The target was an LXG domain-containing protein from Pediococcus argentinicus.

Target sequence: MRTNNIQKYANSITTVTDIVEKTGDQVDPFFQQLKEALKNNKVSELGTDKLSEIKDHFQIATDAYRKCEDIIQKAQAPVQLIGKHRQFQSAFKNYTSACQDMVDAVDPEKQTVNEQKFNQSEADQEQDMEKVTSALTRIMNMLL

Starting nanobody, numbered sequentially along the chain: EVQLVESGGGLVQAGGSLRLSCVASGIDSRVGFPAWYRQPPGNERDWVATILLGRPYYADSVKGRFTVSRDNAKNTLYLQMNSLEPEDTATYYCWDLRNLIWGQGTLVTVSS

Predicted starting complex, target first:
Amino acid sequence: MRTNNIQKYANSITTVTDIVEKTGDQVDPFFQQLKEALKNNKVSELGTDKLSEIKDHFQIATDAYRKCEDIIQKAQAPVQLIGKHRQFQSAFKNYTSACQDMVDAVDPEKQTVNEQKFNQSEADQEQDMEKVTSALTRIMNMLL
Amino acid sequence: EVQLVESGGGLVQAGGSLRLSCVASGIDSRVGFPAWYRQPPGNERDWVATILLGRPYYADSVKGRFTVSRDNAKNTLYLQMNSLEPEDTATYYCWDLRNLIWGQGTLVTVSS
């Protein structure tokens, strides 16, 4: 096993997992605030400034995930991992796309949220993250 | 250099509980992609639990009995093991993908 190539790949993977974990922690309060308002039919009571703040944090998170897509694309997977790496890359791209859908569901100017799009985005994010974590767990076990 | 040190293993009767700790020394509050593995006597090392993207994941054989958690401020990974069975007897290892390192292991023996 060539430790340098495996180390570079492990660094890429753990850089992505670090960014995603921290980004999720930072955005979650804004997601919870919007989800609670949607449950109570009180989105307009948040106001334009709060909805803009929420949308901005959703976009910041999505942009961070797009940077992760670049890291994943440029990562040099060992030959035996190429298939799992491609599965990880595909699932992560789908996850990022779902995150952008949630950004696009929020309209601060109209003080509205497209609730169908928001709910579909949440479901897609959950499904895509299951695929991401499945691929990452397999990659971890193959790098032992 | 980073080192992983497990502790908390020992002899416990079936049905008992133990809490394992894995402390990463040598700096960095960001342990990368951490996991617990175990190696039963005479067998290969098996995955037990991981924290991935802030969420815990478990092997089927330990779901509902084991809980993995992390304290980032202490750079410590935990494994709370409840309802222990003789089949849980193994050396338990902490693994960190970021540094491609294992801890030295801590022995857990579950007697009937």

All structures and outcomes described here were predicted by computation, and none has been checked by experiment.

The first variant of the starting template changed R to H at position 30 in CDR1 and L to P at position 100 in CDR3. R30 had formed a salt bridge with target D18 while lying near the like-charged K22, and L100 had rested against target I6, Q7 and A10. Predicted affinity was lower. H30 only grazed target K22, while P100 met target R2, which also gained a backbone hydrogen bond with binder L97. Losing either the salt bridge or the leucine's packing could have been responsible.

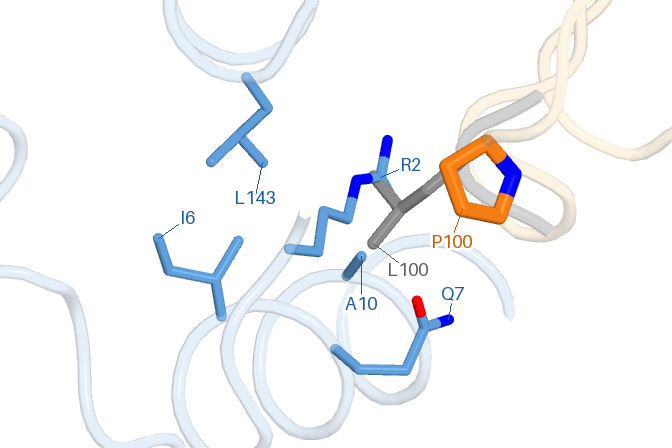
L to P at position 100, with the old side chain in gray, the new one in orange, and target R2, I6, Q7 and A10 in blue. Each close-up shows one of several predicted models, with close polar atoms joined by dashes; the discussion ignores those that don't recur across predictions.

Next, T to V at position 50 in CDR2 was paired with L to W at position 100. The threonine had touched target M140, and the leucine target I6, Q7 and A10. This variant was expected to be a much weaker binder. Both new residues kept the same partners, and binder F33 and L53 even gained contacts, so the contacts did not explain the drop.

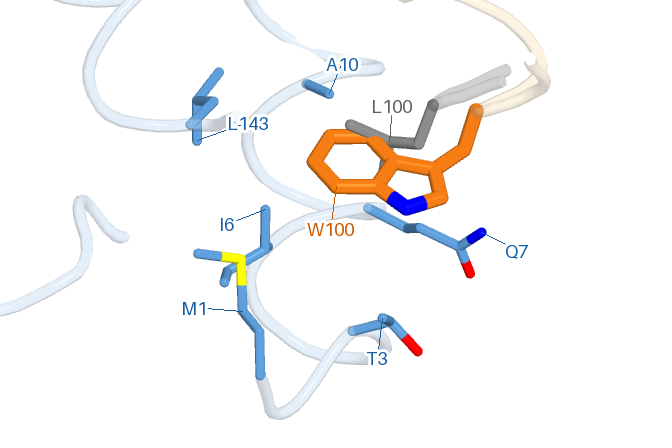
L to W at position 100, shown with target I6, Q7, A10 and L143.

Another variant combined L to M at position 53 in CDR2 with R to Y at position 98 in CDR3. L53 had lain against target T17, V20 and M129, while R98 had touched target T14 and made a backbone hydrogen bond to Q7. Predicted affinity was essentially unchanged, and the template was kept. Both replacements reproduced those contacts, probably because methionine is a similar nonpolar residue and a backbone bond needs no particular side chain.

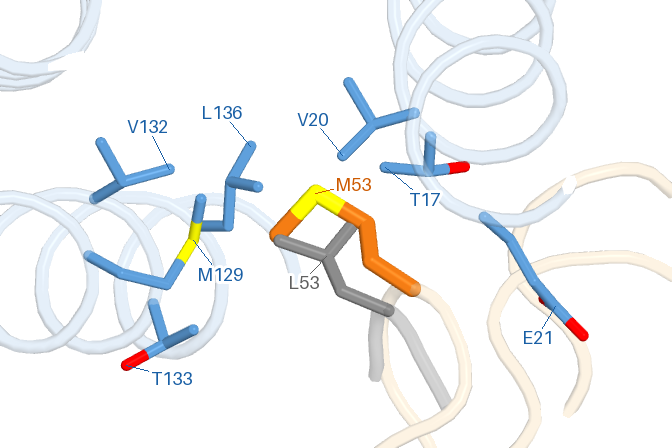
L to M at position 53, among target T17, V20, E21 and M129.

G to R at position 54 in CDR2 came with R to Q at position 98. The glycine had scarcely reached target E21, and the arginine had contacted target Q7 and T14. The pair lowered predicted affinity. R54 lay against target E21 and formed a salt bridge with D25, while Q98 preserved the old contacts. Removing the positive charge at 98 may have mattered, but the contacts showed no clear cause.

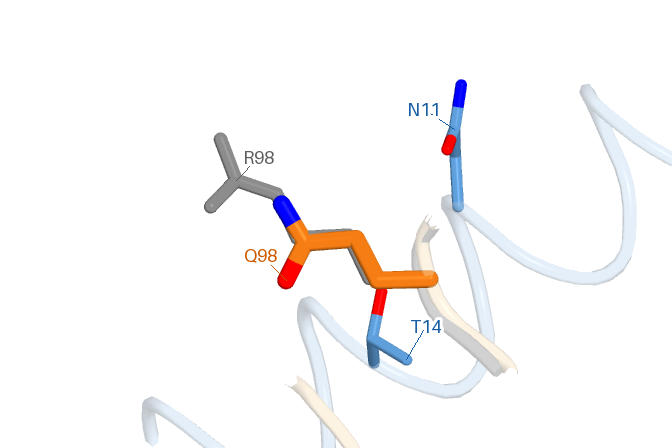
R to Q at position 98, beside target N11 and T14.

The same sites were then changed from G to Y at position 54, at the edge of target E21, and from R to N at position 98, which had engaged target Q7 and T14. A weaker binder than the template was predicted. Y54 leaned on target E21 and hydrogen-bonded to D25. N98 formed a hydrogen bond to target T14 but lost the backbone bond to Q7, possibly a poor exchange.

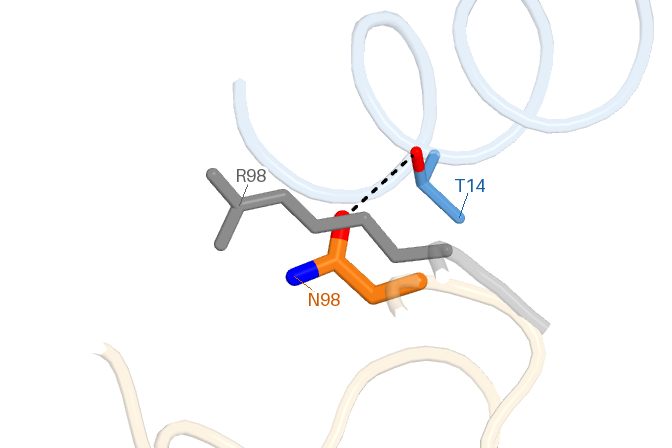
R to N at position 98, with target T14.

L to F at position 52 in CDR2 was tested with W to Y at position 95 in CDR3. L52 had sat against target T133 and L136, and W95 against target M140 and L144. Predicted affinity was far lower. F52 left the leucine's partners for target T17, whereas Y95 retained those of the tryptophan. The shift at 52 may have hurt, as may covering a nonpolar patch with a smaller, more polar ring at 95.

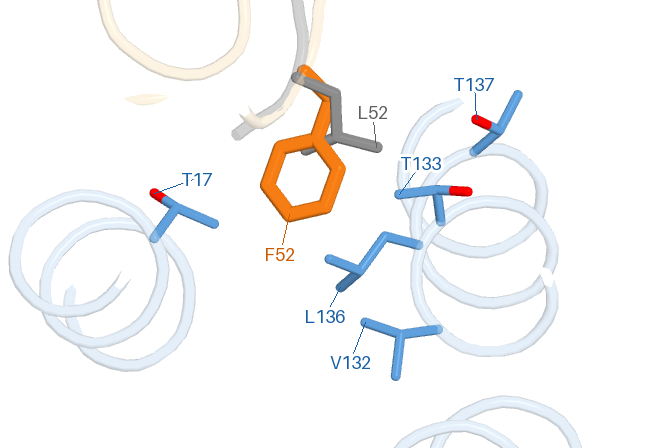
L to F at position 52, shown with target T17, T133 and L136.

A further variant carried A to L at position 35 in CDR1 and G to N at position 54. The alanine had touched target M140, and the glycine had only brushed target E21. The result was expected to bind more weakly. L35 still met target M140, and both N54 and binder L53 gained backbone hydrogen bonds to target E21. No lost contact accounted for the outcome, although leucine may have crowded a space that suited alanine.

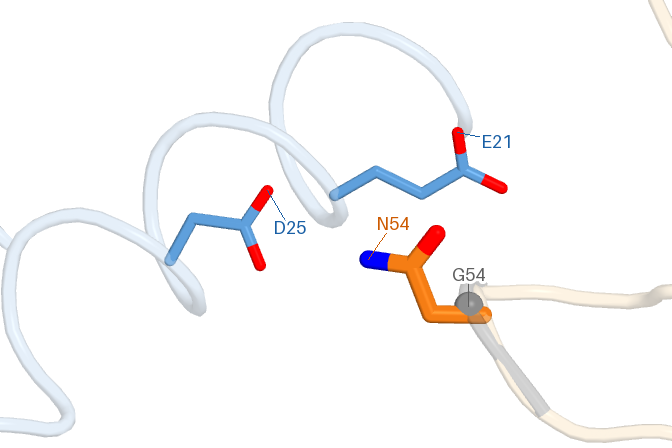
G to N at position 54, near target E21 and D25.

F to T at position 33 in CDR1 was combined with L to E at position 52. F33 had covered target L136 and M140, and L52 target T133 and L136. Predicted affinity fell. T33 hydrogen-bonded to target T17 and E52 to target T137, and both touched M140. However, binder A35 lost target M140, and binder L97 lost target A10 and I13. The new polar bonds probably did not repay the loss of hydrophobic packing.

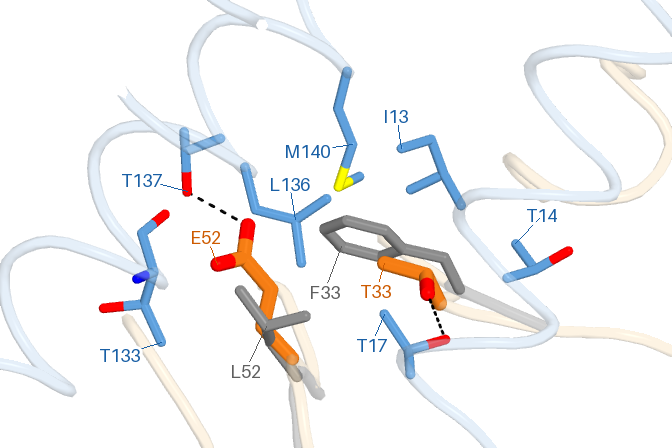
L to E at position 52 and F to T at position 33, with target T17, L136, T137 and M140.

L to F at position 52 returned alongside L to Y at position 100. The first leucine had contacted target T133 and L136, the second target I6, Q7 and A10. This variant was expected to be a weaker binder. Here F52 kept the old partners and added target T17. Y100 hydrogen-bonded to target R2 and still touched I6 but left Q7 and A10, and binder L97 lost target L143. A poorer fit of CDR3 was a plausible cause.

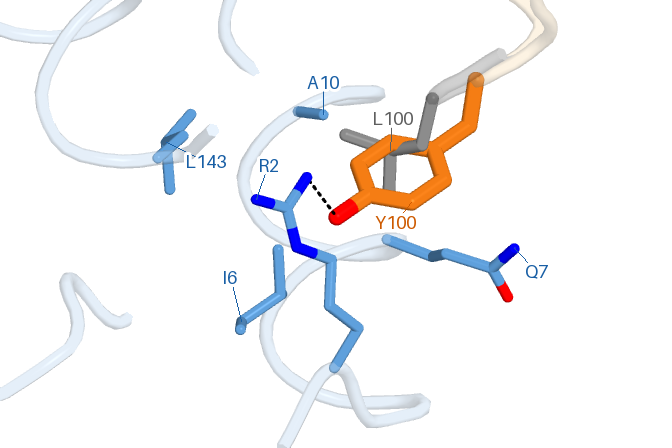
L to Y at position 100, among target R2, I6, Q7, A10 and L143.

The next mutations were Y to F at position 57 in CDR2 and N to D at position 99 in CDR3. Y57 had rested on target T133, and N99 had made only glancing contact with target Q7. Predicted affinity came out lower. Both replacements made the same contacts as before, leaving it unclear whether the missing hydroxyl or the added negative charge carried the cost.

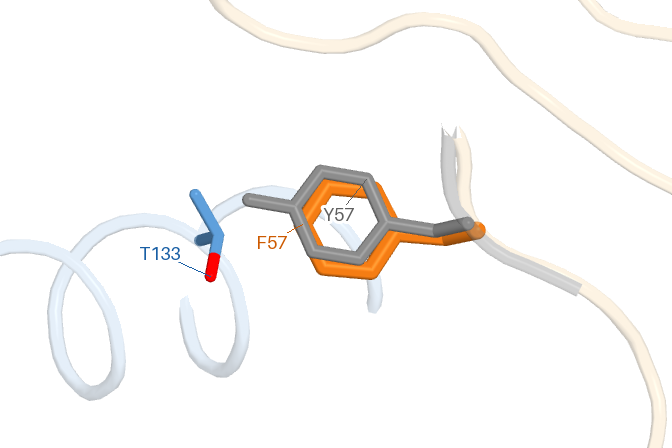
Y to F at position 57, beside target T133.

R to K at position 30 was joined by L to H at position 100. The arginine had paired with target D18, and the leucine had covered target I6, Q7 and A10. The prediction was for a weaker binder. K30 preserved the salt bridge, but H100 exchanged the leucine's packing for a hydrogen bond to the backbone of target L143. Leucine's shape seemed to suit this site, although it was never mutated alone.

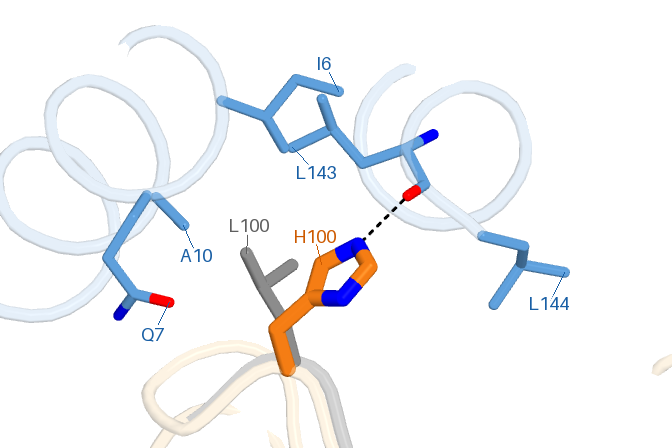
L to H at position 100, shown with target I6, Q7, A10 and L143.

L to I at position 52 was then paired with L to F at position 97 in CDR3. L52 had touched target T133 and L136, and L97 had lain among target A10, I13, T14 and L143. Predicted affinity was higher, and this variant became the template. Both residues kept the old partners, with I52 adding target T137 and F97 adding target M140. Binder F33 also gained target I13 and T17, and framework W47 gained target N141. Fuller packing across the target's helices apparently outweighed the loss of binder L53's contact with target M129 and of binder R70's salt bridge with target E21. Neither mutation could be credited alone.

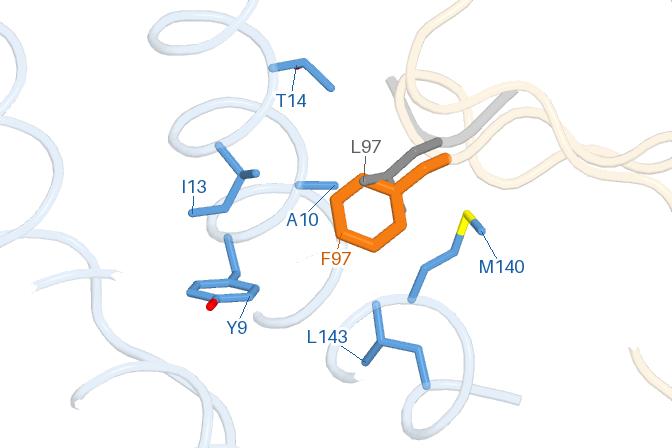
L to F at position 97, among target A10, I13, T14, M140 and L143.

On the new template, CDR1 received R to Y at position 30 and F to D at position 33. R30 had formed its salt bridge with target D18, and F33 had covered target I13, T17 and L136. These mutations gave a lower predicted affinity. Y30 hardly reached target D18, while D33 hydrogen-bonded to target T17 and touched M140, which binder A35 and T50 no longer met. The broken salt bridge and the placing of a charge among nonpolar residues were both likely penalties.

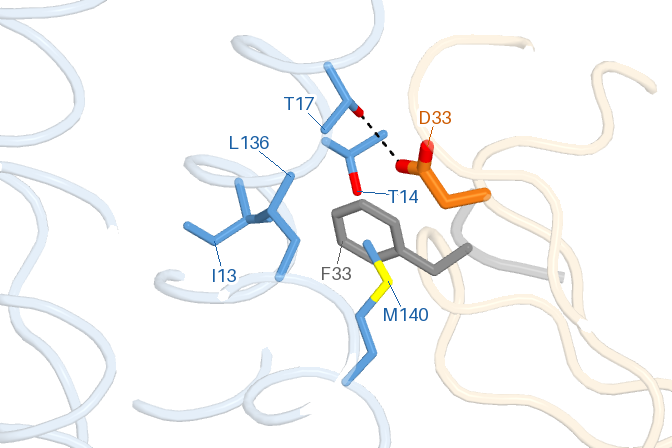
F to D at position 33, with target I13, T17, L136 and M140.

In CDR3, W to F at position 95 accompanied F to P at position 97. W95 had rested on target M140, and F97 had spanned target A10, I13, T14, M140 and L143. A far weaker binder was expected. F95 touched target L144 instead, and P97 retained only M140, which again lost contact with binder A35 and T50. Shrinking both side chains probably hollowed out the hydrophobic centre of the interface, and proline may also have distorted the loop.

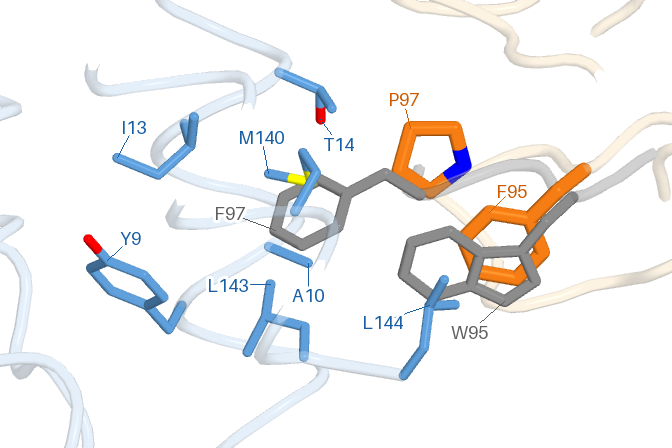
F to P at position 97 and W to F at position 95, with target A10, I13, M140, L143 and L144.

In CDR2, G to R at position 54 was combined with Y to E at position 57. In this template G54 had no consistent partner, whereas Y57 had lain along target E130, T133, S134 and T137, hydrogen-bonding to all but T137. Predicted affinity rose, and both mutations were carried into the template. R54 formed salt bridges with target E21 and D25, and E57 touched target S134 and hydrogen-bonded to T137. Binder L53 regained target M129, although binder I52 lost target T137 and binder R55 lost its salt bridge with target E130. Matching the acidic patch with a positive charge plausibly helped. Yet R54 had also appeared with Q98 in a variant of lower predicted affinity, so any benefit seemed to depend on the rest of the sequence.

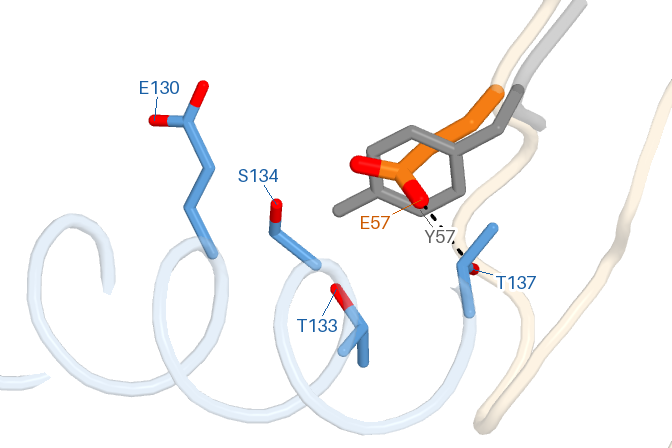
Y to E at position 57, beside target E130, T133, S134 and T137.

G to N at position 32 in CDR1 was tested with L to A at position 53. G32 had just grazed target T14, while L53 had contacted target T17, V20, E21, M129 and T133. Predicted affinity stayed about level, so the template was retained. N32 lay against target T14 and hydrogen-bonded to T17 and D18, while A53 kept only V20 and E21. The new bonds may have offset the reduced packing and the loss of a salt bridge between binder R98 and target D18.

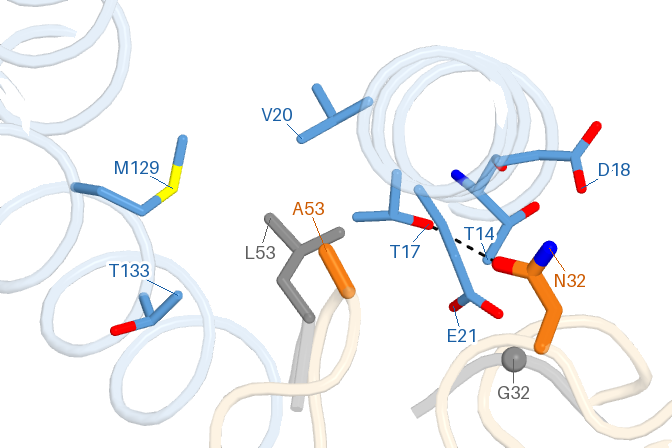
L to A at position 53 and G to N at position 32, with target T14, T17, D18, V20, E21 and M129.

The best design overall carried L to I at position 52, G to R at position 54, Y to E at position 57 and L to F at position 97. It was expected to be a much stronger binder than the starting nanobody, and its interface was modelled with confidence.

Final sequence: EVQLVESGGGLVQAGGSLRLSCVASGIDSRVGFPAWYRQPPGNERDWVATIILRRPEYADSVKGRFTVSRDNAKNTLYLQMNSLEPEDTATYYCWDFRNLIWGQGTLVTVSS

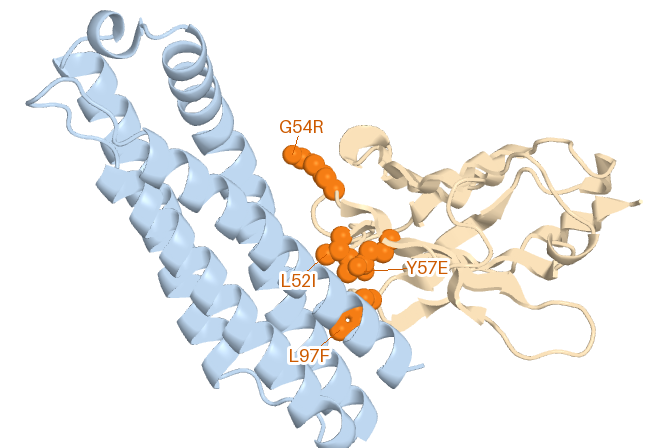
The whole final complex, with the target in pale blue, the binder in pale orange and the side chains that differ from the start as orange spheres.

The predictions favored a binder with a well-filled hydrophobic centre and charged residues at its edge, although paired mutations left each position's contribution an inference. The centre called for large aromatics: binder F97 between target A10, I13, M140 and L143, W95 over target M140 and L144, and F33 along target I13, T14 and T17. Around them, the preferred binder residues were the aliphatic I52 against target T133 and L136, L100 against target I6, Q7 and A10, and the small A35 and T50 beside target M140.

At the edge, the favored arrangement set binder R30 and R98 against target D18 and binder R54 against target E21 and D25, with binder E57 hydrogen-bonded to target T137. Binder position 53 appeared more forgiving, accepting methionine or alanine in the pairs tested. The predictions argued against small polar residues at 33, glutamate or phenylalanine at 52, smaller rings at 95, proline at 97, and proline or aromatic rings at 100. They also gave little reason to trade central hydrophobic packing for extra hydrogen bonds.